The target was the hydrogenase maturation factor HypA from Actinomycetes: MHELGITQGIAEAVLDAVADARVTCVHLEIGRLSGVVADSVRFCFDLVAEGTALEGARLEIAEPAGWGACRDCGNEFDVTGPIALCRCGGGDVAVLAGRELRIRSVEVE

The starting binder was an antibody Fv, numbered sequentially along each chain: VH: QVQLVQSGAEVKKPGASVKVSCKAFGYTFTKRVIHWVRQAPGQGLEWVGWIIPADGTTNYAQKFQGRVTMTRDTSISTAYMELSRLRSDDTAVYYCARRPPGIEARVIWGQGTMVTVSS VL: DIQMTQSPSSVSASVGDRVTIACRASESVNKYLNWYQQRPGKAPQLLIYAASNLLSGVPSRFSGSGSGTDFTLTINSLQPEDFATYYCQQRRYKTRTFGGGTKLEIK

Here is the predicted structure of the unmutated complex.
């Protein structure tokens, strides 16, 4: 239940941040290279939110695609897998997007 | 909207240095490469170099090696290009630019910074 | 750095004409060549990437061809907005290099 633990951690962080406020929406970023399945987090969120200030809150998840820049040739390209290789043949790639796992914002009453 | 806003025009004497800034708006600054291109009055385009803001990796055209330094400050989403030992043929408009994701996407250019080197 | 040579440096033409602009690289750049259009007082705009692929929104009267060292940009049936300066740019390796430009003027 990898995503359950992640979802519990997210819920704890939100609840710590909002004090007494009732939460109406949580906005997450879960990058496509994060290794975290967004649909599993959505499923776990309803369970984790029961009996808390998060109960009934919407969960909005952005899933940024992987993006890289080759340090050898400066080419930018989509990164879709665990290994990033530039078309120039270089493997020295800066992964610039797709590894996000964070709370972007929280809406409260 | 995505935009790049550059510092204002500068007048310099030969031998001085200039540092041009390029502030990014409307996107996460560390997620795209920044290029610098210049154009002397009435002349063609000249690529100066690129920087990867995420880690500071740079590459410069051979012509500028040893005279150009590209840096960034990720806390204020700003890239910098510094050119030293200026001479009159460095008089140009200096542009920063980024390519959006995807091959079909339009290049975003800063408005340009005129640097005039005169004695 | 790879040298890029454009020819001609300027062309006078009329609306409706067909114009061809050549770009030659000092060594192979494969297909990693871009074409830019720059109108007076404006920043350059990308027209063609990877030698022959038109950017979205670019009119079909523009076409690019070539690979290796020899490339061409062709404009069929010139329109008034096409009078501008055109640059090729190589991007195969660590550096980028622009050609010297071709100024397209109204006859």

The site comprised several HypA strands and adjoining loops. Heavy-chain W50, I52, D55 and T57 gathered around target R71, with D55 forming a salt bridge to it. Heavy-chain K31 paired with target E100, and heavy-chain V33 made a backbone hydrogen bond to target E76. Light-chain CDR-L3 met target D72, C73 and N75. All structures and effects described here are a structural model's predictions, plausible but not verified by measurement.

## Candidate 1: light-chain K94T

Provided light-chain K94T was present, the binder's hold was predicted to loosen relative to the starting design. This CDR-L3 lysine had rested against target D72, and the variant could not be placed reliably. Threonine probably lacked the reach and positive charge that suited the aspartate.

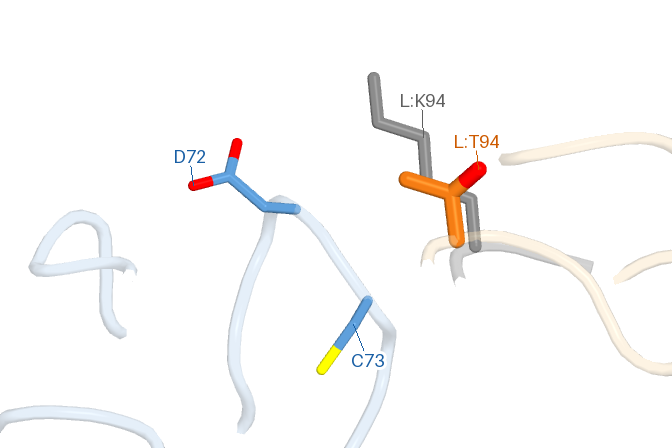
Light-chain K94T near target D72 and C73, with the old side chain gray, the new one orange and target residues blue. The close-ups each come from a single predicted structure, whose polar contacts are dashed; the text counts only contacts that most of the models share.

## Candidate 2: heavy-chain R32V

As for heavy-chain R32V, the binder ended up with worse predicted binding than the current lead. The CDR-H1 arginine had lain against target W67, and no dependable pose emerged with valine. A short, branched side chain may have been unable to reach the indole ring.

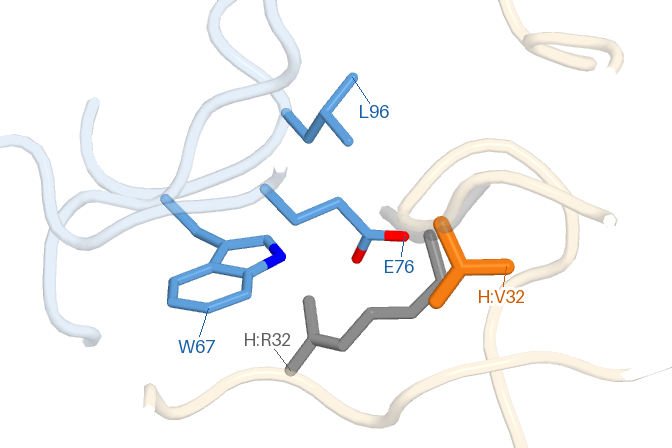
Heavy-chain R32V with target W67, E76 and L96.

## Candidate 3: heavy-chain A54L

With heavy-chain A54L in place, modelled binding was about the same as for the current lead. In CDR-H2, alanine had only grazed target L96, whereas leucine settled against it. The added hydrophobic contact brought no evident benefit, and the lead was unchanged.

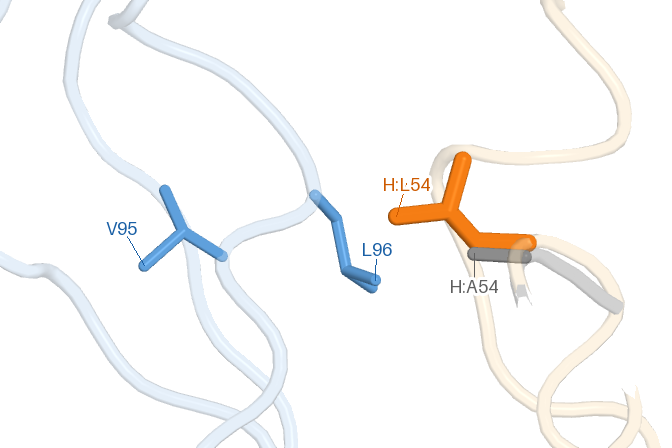
Heavy-chain A54L beside target V95 and L96.

## Candidate 4: light-chain K94N

Light-chain K94N was predicted to destabilize the complex. Replacing the lysine that met target D72 again left the binding mode uncertain. Both neutral polar replacements had fared worse, suggesting that polarity could not substitute for length or charge.

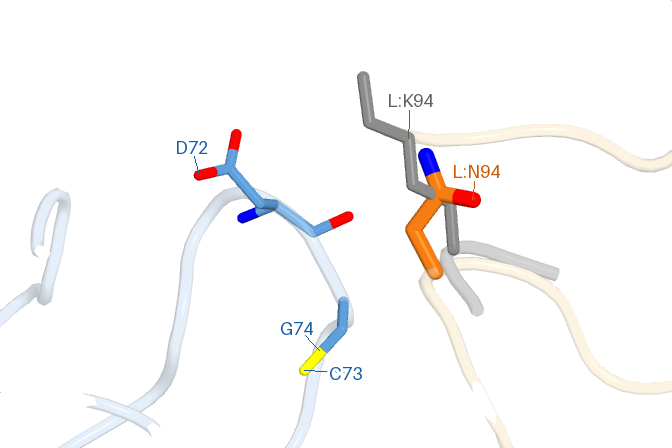
Light-chain K94N, laid onto the earlier design's pose, with target D72, C73 and G74.

## Candidate 5: heavy-chain R32F

Introducing heavy-chain R32F gave looser computed binding. Phenylalanine could in principle have stacked on target W67 in place of arginine, but no reliable arrangement was found. Together with the valine result, this suggested that hydrophobicity could not replace a flexible, cationic side chain.

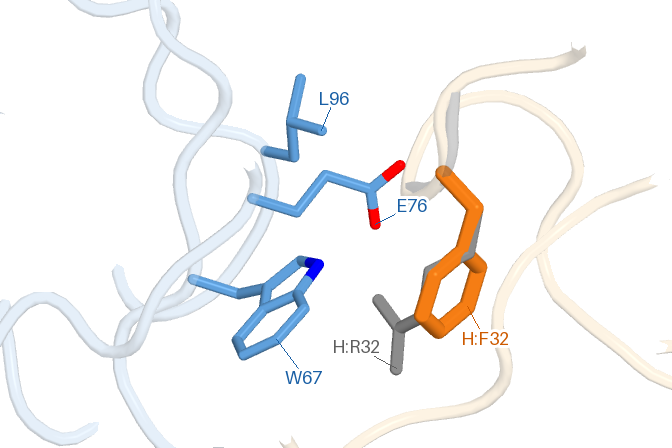
Heavy-chain R32F with target W67, E76 and L96.

## Candidate 6: heavy-chain I52V

When heavy-chain I52V was present, the predicted hold on HypA loosened. The CDR-H2 isoleucine had fitted against target A69 and R71. Valine is only one carbon smaller, yet the pose became uncertain, possibly because this spot needed close packing.

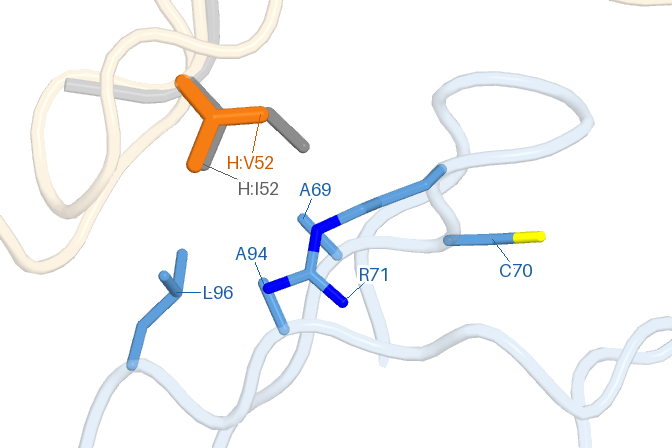
Heavy-chain I52V among target A69, R71, A94 and L96.

## Candidate 7: heavy-chain R32L + light-chain R96S

As for heavy-chain R32L + light-chain R96S, the binder was expected to bind worse. Heavy-chain R32 had contacted target W67, while light-chain R96 in CDR-L3 had hydrogen-bonded to the backbone of target C73. The variant had no trustworthy pose, and the effects of the two substitutions could not be separated.

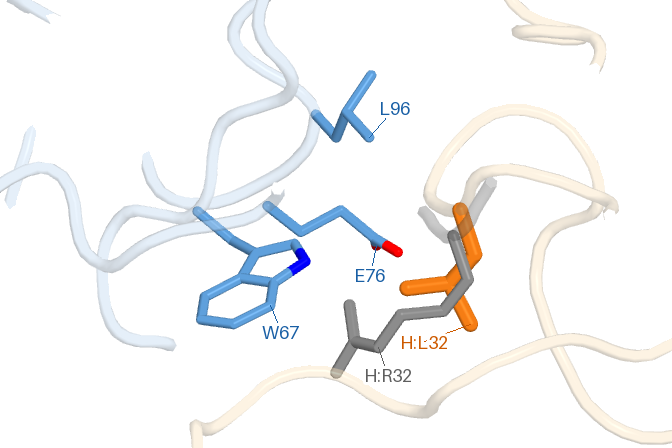
Heavy-chain R32L with target W67, E76 and L96.

## Candidate 8: light-chain Y93M

With light-chain Y93M in place, predicted binding roughly matched that of the current lead. Tyrosine and methionine each only brushed target C73, consistent with a peripheral CDR-L3 position. The substitution was not carried forward.

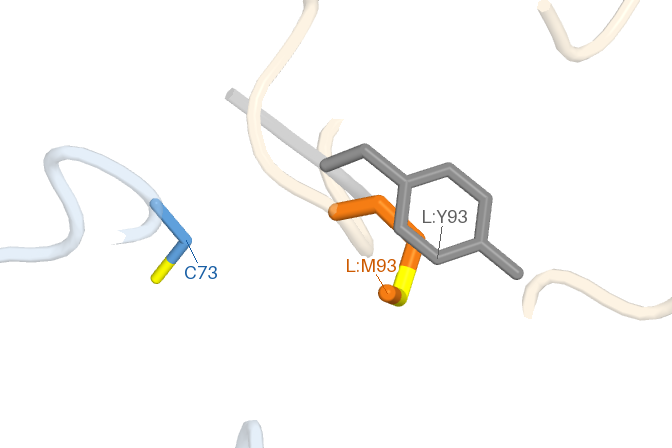
Light-chain Y93M near target C73.

## Candidate 9: heavy-chain R32Y + light-chain R96K

The computed outcome of heavy-chain R32Y + light-chain R96K was a less stable complex. The arginines had engaged target W67 and the C73 backbone, respectively, and without them the binder could not be positioned with confidence. Lysine kept the charge but lacked arginine's hydrogen-bonding geometry, although either substitution could have been responsible.

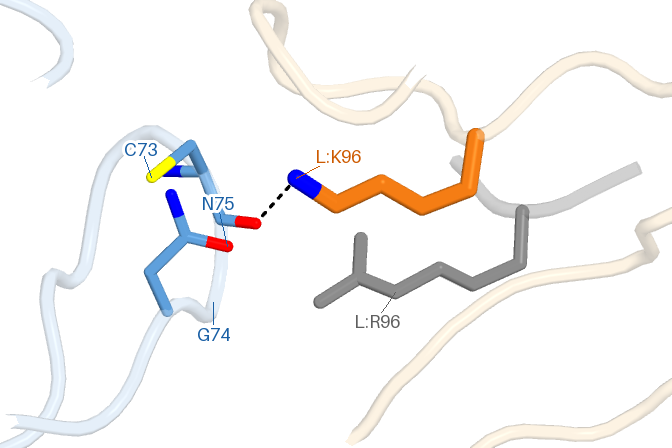
Light-chain R96K with target C73, G74 and N75.

## Candidate 10: light-chain R96Q

Introducing light-chain R96Q alone led to looser predicted binding. Glutamine can donate hydrogen bonds, but no credible pose showed it taking over the bond to the target C73 backbone. Arginine's reach and guanidinium group probably mattered here. The starting design remained the current lead.

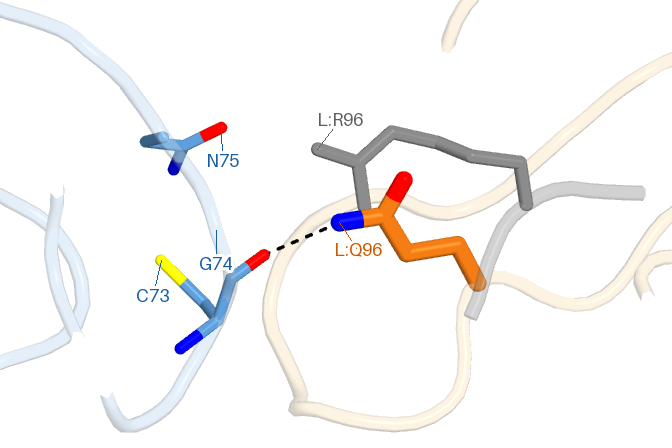
Light-chain R96Q with target C73, G74 and N75.

## Candidate 11: heavy-chain R99L

Provided heavy-chain R99L was present, the binder's hold was predicted to tighten. Both residues at this CDR-H3 position made only marginal contact with target E76, so the effect appeared indirect. Heavy-chain R32 left target W67 to lie against E76 and form a salt bridge with it, perhaps helped by the removal of a neighboring positive charge. Heavy-chain W50 lost its contact with target R71, as did light-chain K94 with target D72. This candidate became the current lead.

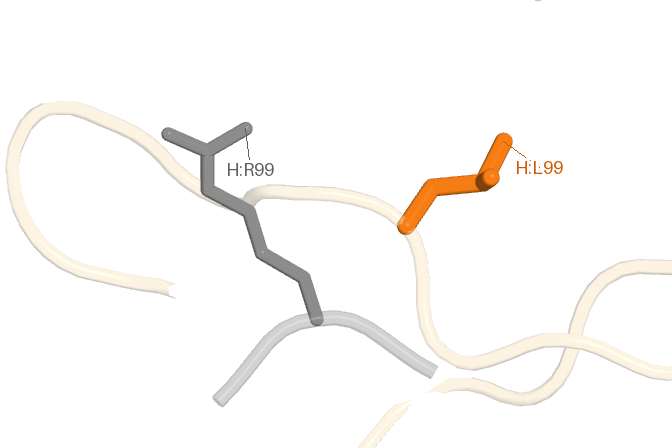
Heavy-chain R99L, with the old binder laid onto the new pose and no target residue close enough to draw.

## Candidate 12: heavy-chain A54L + light-chain R92A

As for heavy-chain A54L + light-chain R92A, the binder ended up with better modelled binding. Leucine again made fuller contact with target L96, while light-chain position 92 in CDR-L3 only skimmed target R87 before and after. Added packing and less positive charge near R87 may both have helped. A54L had been neutral in an earlier background and R92A was not tested alone, so neither could be credited individually. Both were carried forward.

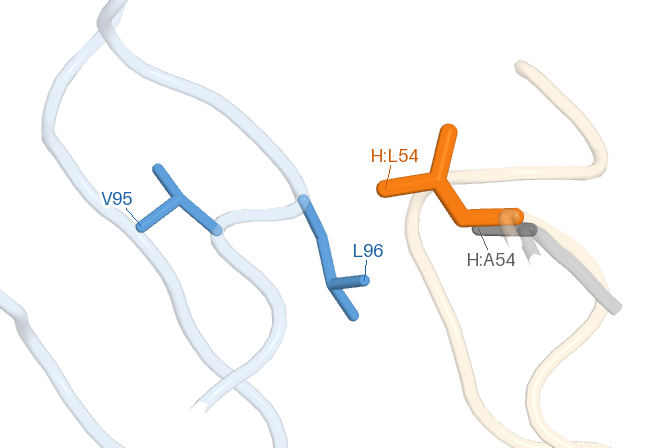
Heavy-chain A54L beside target V95 and L96.

## Candidate 13: heavy-chain P101L

With heavy-chain P101L in place, predicted binding was weaker than for the current lead. The CDR-H3 proline had sat against target W67 and E76, whereas leucine met N75 and E76. Heavy-chain R32 lost its packing against target E76, although light-chain K94 regained contact with target D72. Proline's compact, rigid ring may have supported a better-fitting loop.

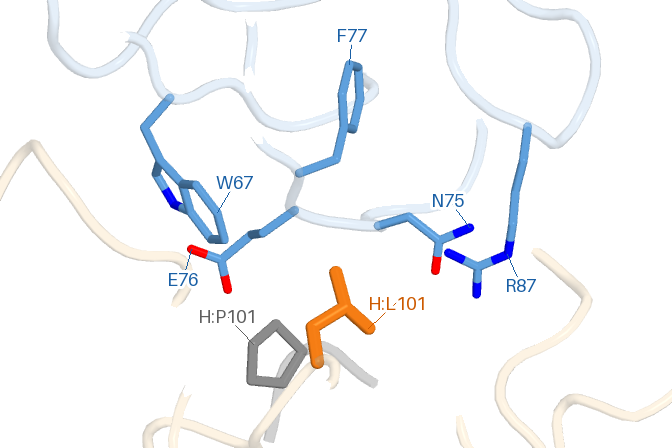
Heavy-chain P101L among target W67, N75, E76 and R87.

## Candidate 14: light-chain Y93V

Light-chain Y93V destabilized the modelled complex and was not retained. Valine, like tyrosine and the previously tolerated methionine, scarcely reached target C73. The contacts did not explain the difference.

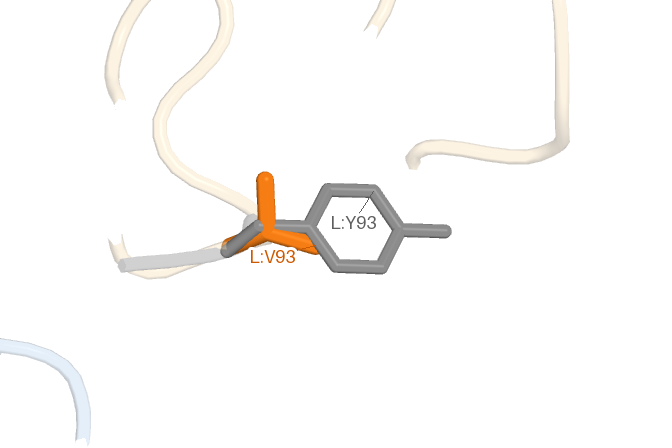
Light-chain Y93V, with no target residue close enough to draw.

## Candidate 15: light-chain R91D

Introducing light-chain R91D gave tighter predicted binding. The CDR-L3 arginine had hydrogen-bonded to target N75 but placed a positive charge beside target R87. Aspartate gave up the N75 bond, kept a backbone hydrogen bond to R87 and added a salt bridge to it, probably turning repulsion into attraction.

Elsewhere, heavy-chain W50 gained a hydrogen bond to the target C73 backbone. Heavy-chain P101 left target W67 and met N75 and R87, while heavy-chain R32 lost its packing and salt bridge with target E76. This candidate became the current lead.

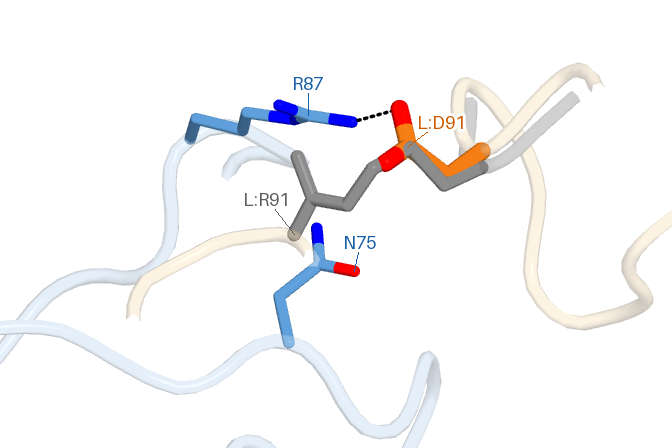
Light-chain R91D with target N75 and R87.

## Candidate 16: heavy-chain I52F + P101Y

When heavy-chain I52F + P101Y were present, the predicted hold loosened greatly. Phenylalanine kept contact with target A69 but exchanged R71 for A94 and L96, and tyrosine kept target N75 but exchanged R87 for E76. Heavy-chain K31 moved away from target A97, E100 and R102, losing its salt bridge, and instead lay against target L96 and hydrogen-bonded to its backbone. Heavy-chain R32 regained its salt bridge with target E76. The bulkier rings may have displaced the interface, but their separate effects were unresolved.

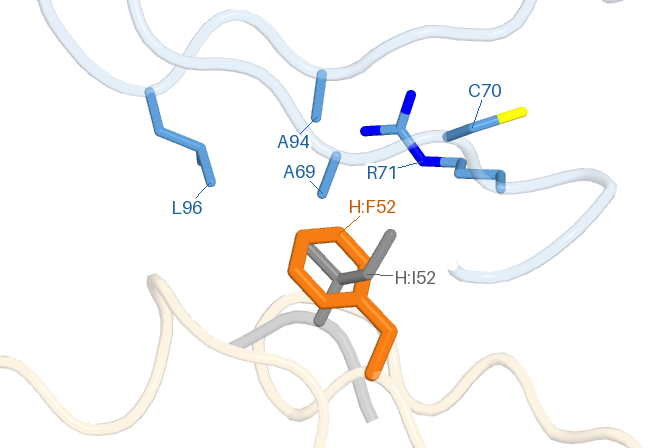
Heavy-chain I52F among target A69, R71, A94 and L96.

## Final design and preferences of the site

The best design overall was candidate 15, carrying heavy-chain A54L + R99L and light-chain R91D + R92A. Its predicted binding was far better than that of the starting design, and its interface was modelled with moderate confidence.

Final sequence: VH: QVQLVQSGAEVKKPGASVKVSCKAFGYTFTKRVIHWVRQAPGQGLEWVGWIIPLDGTTNYAQKFQGRVTMTRDTSISTAYMELSRLRSDDTAVYYCARLPPGIEARVIWGQGTMVTVSS VL: DIQMTQSPSSVSASVGDRVTIACRASESVNKYLNWYQQRPGKAPQLLIYAASNLLSGVPSRFSGSGSGTDFTLTINSLQPEDFATYYCQQDAYKTRTFGGGTKLEIK

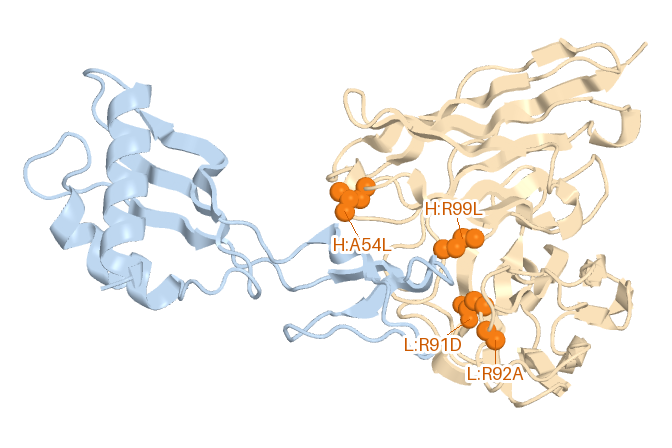
The whole final complex, with the target pale blue, the binder pale orange and side chains that differ from the start as orange spheres.

The predictions favored complementary charges: acidic residues at light-chain 91 and heavy-chain 55 for target R87 and R71, respectively, and heavy-chain K31 for target E100. They also favored a long hydrogen-bond donor, light-chain R96, which engaged target N75 and shared the C73 backbone with heavy-chain W50. Heavy-chain V33 maintained its backbone bond to target E76.

The preferred packing placed heavy-chain I52 against target A69 and R71, and heavy-chain P101 against target N75 and R87. Heavy-chain L54, T57 and I103 covered target L96, R71 and W67, respectively, while light-chain Y32 flanked target R87. Leucine was favored over arginine at heavy-chain 99, despite little direct contact.

The predictions argued against positive charge beside target R87, a smaller side chain at heavy-chain 52, leucine at heavy-chain 101, and aromatic rings at both positions together. Replacing heavy-chain R32 or light-chain K94 was also unfavorable in the starting design, so the results supported keeping these long, basic residues, although neither was a main contact in the final model.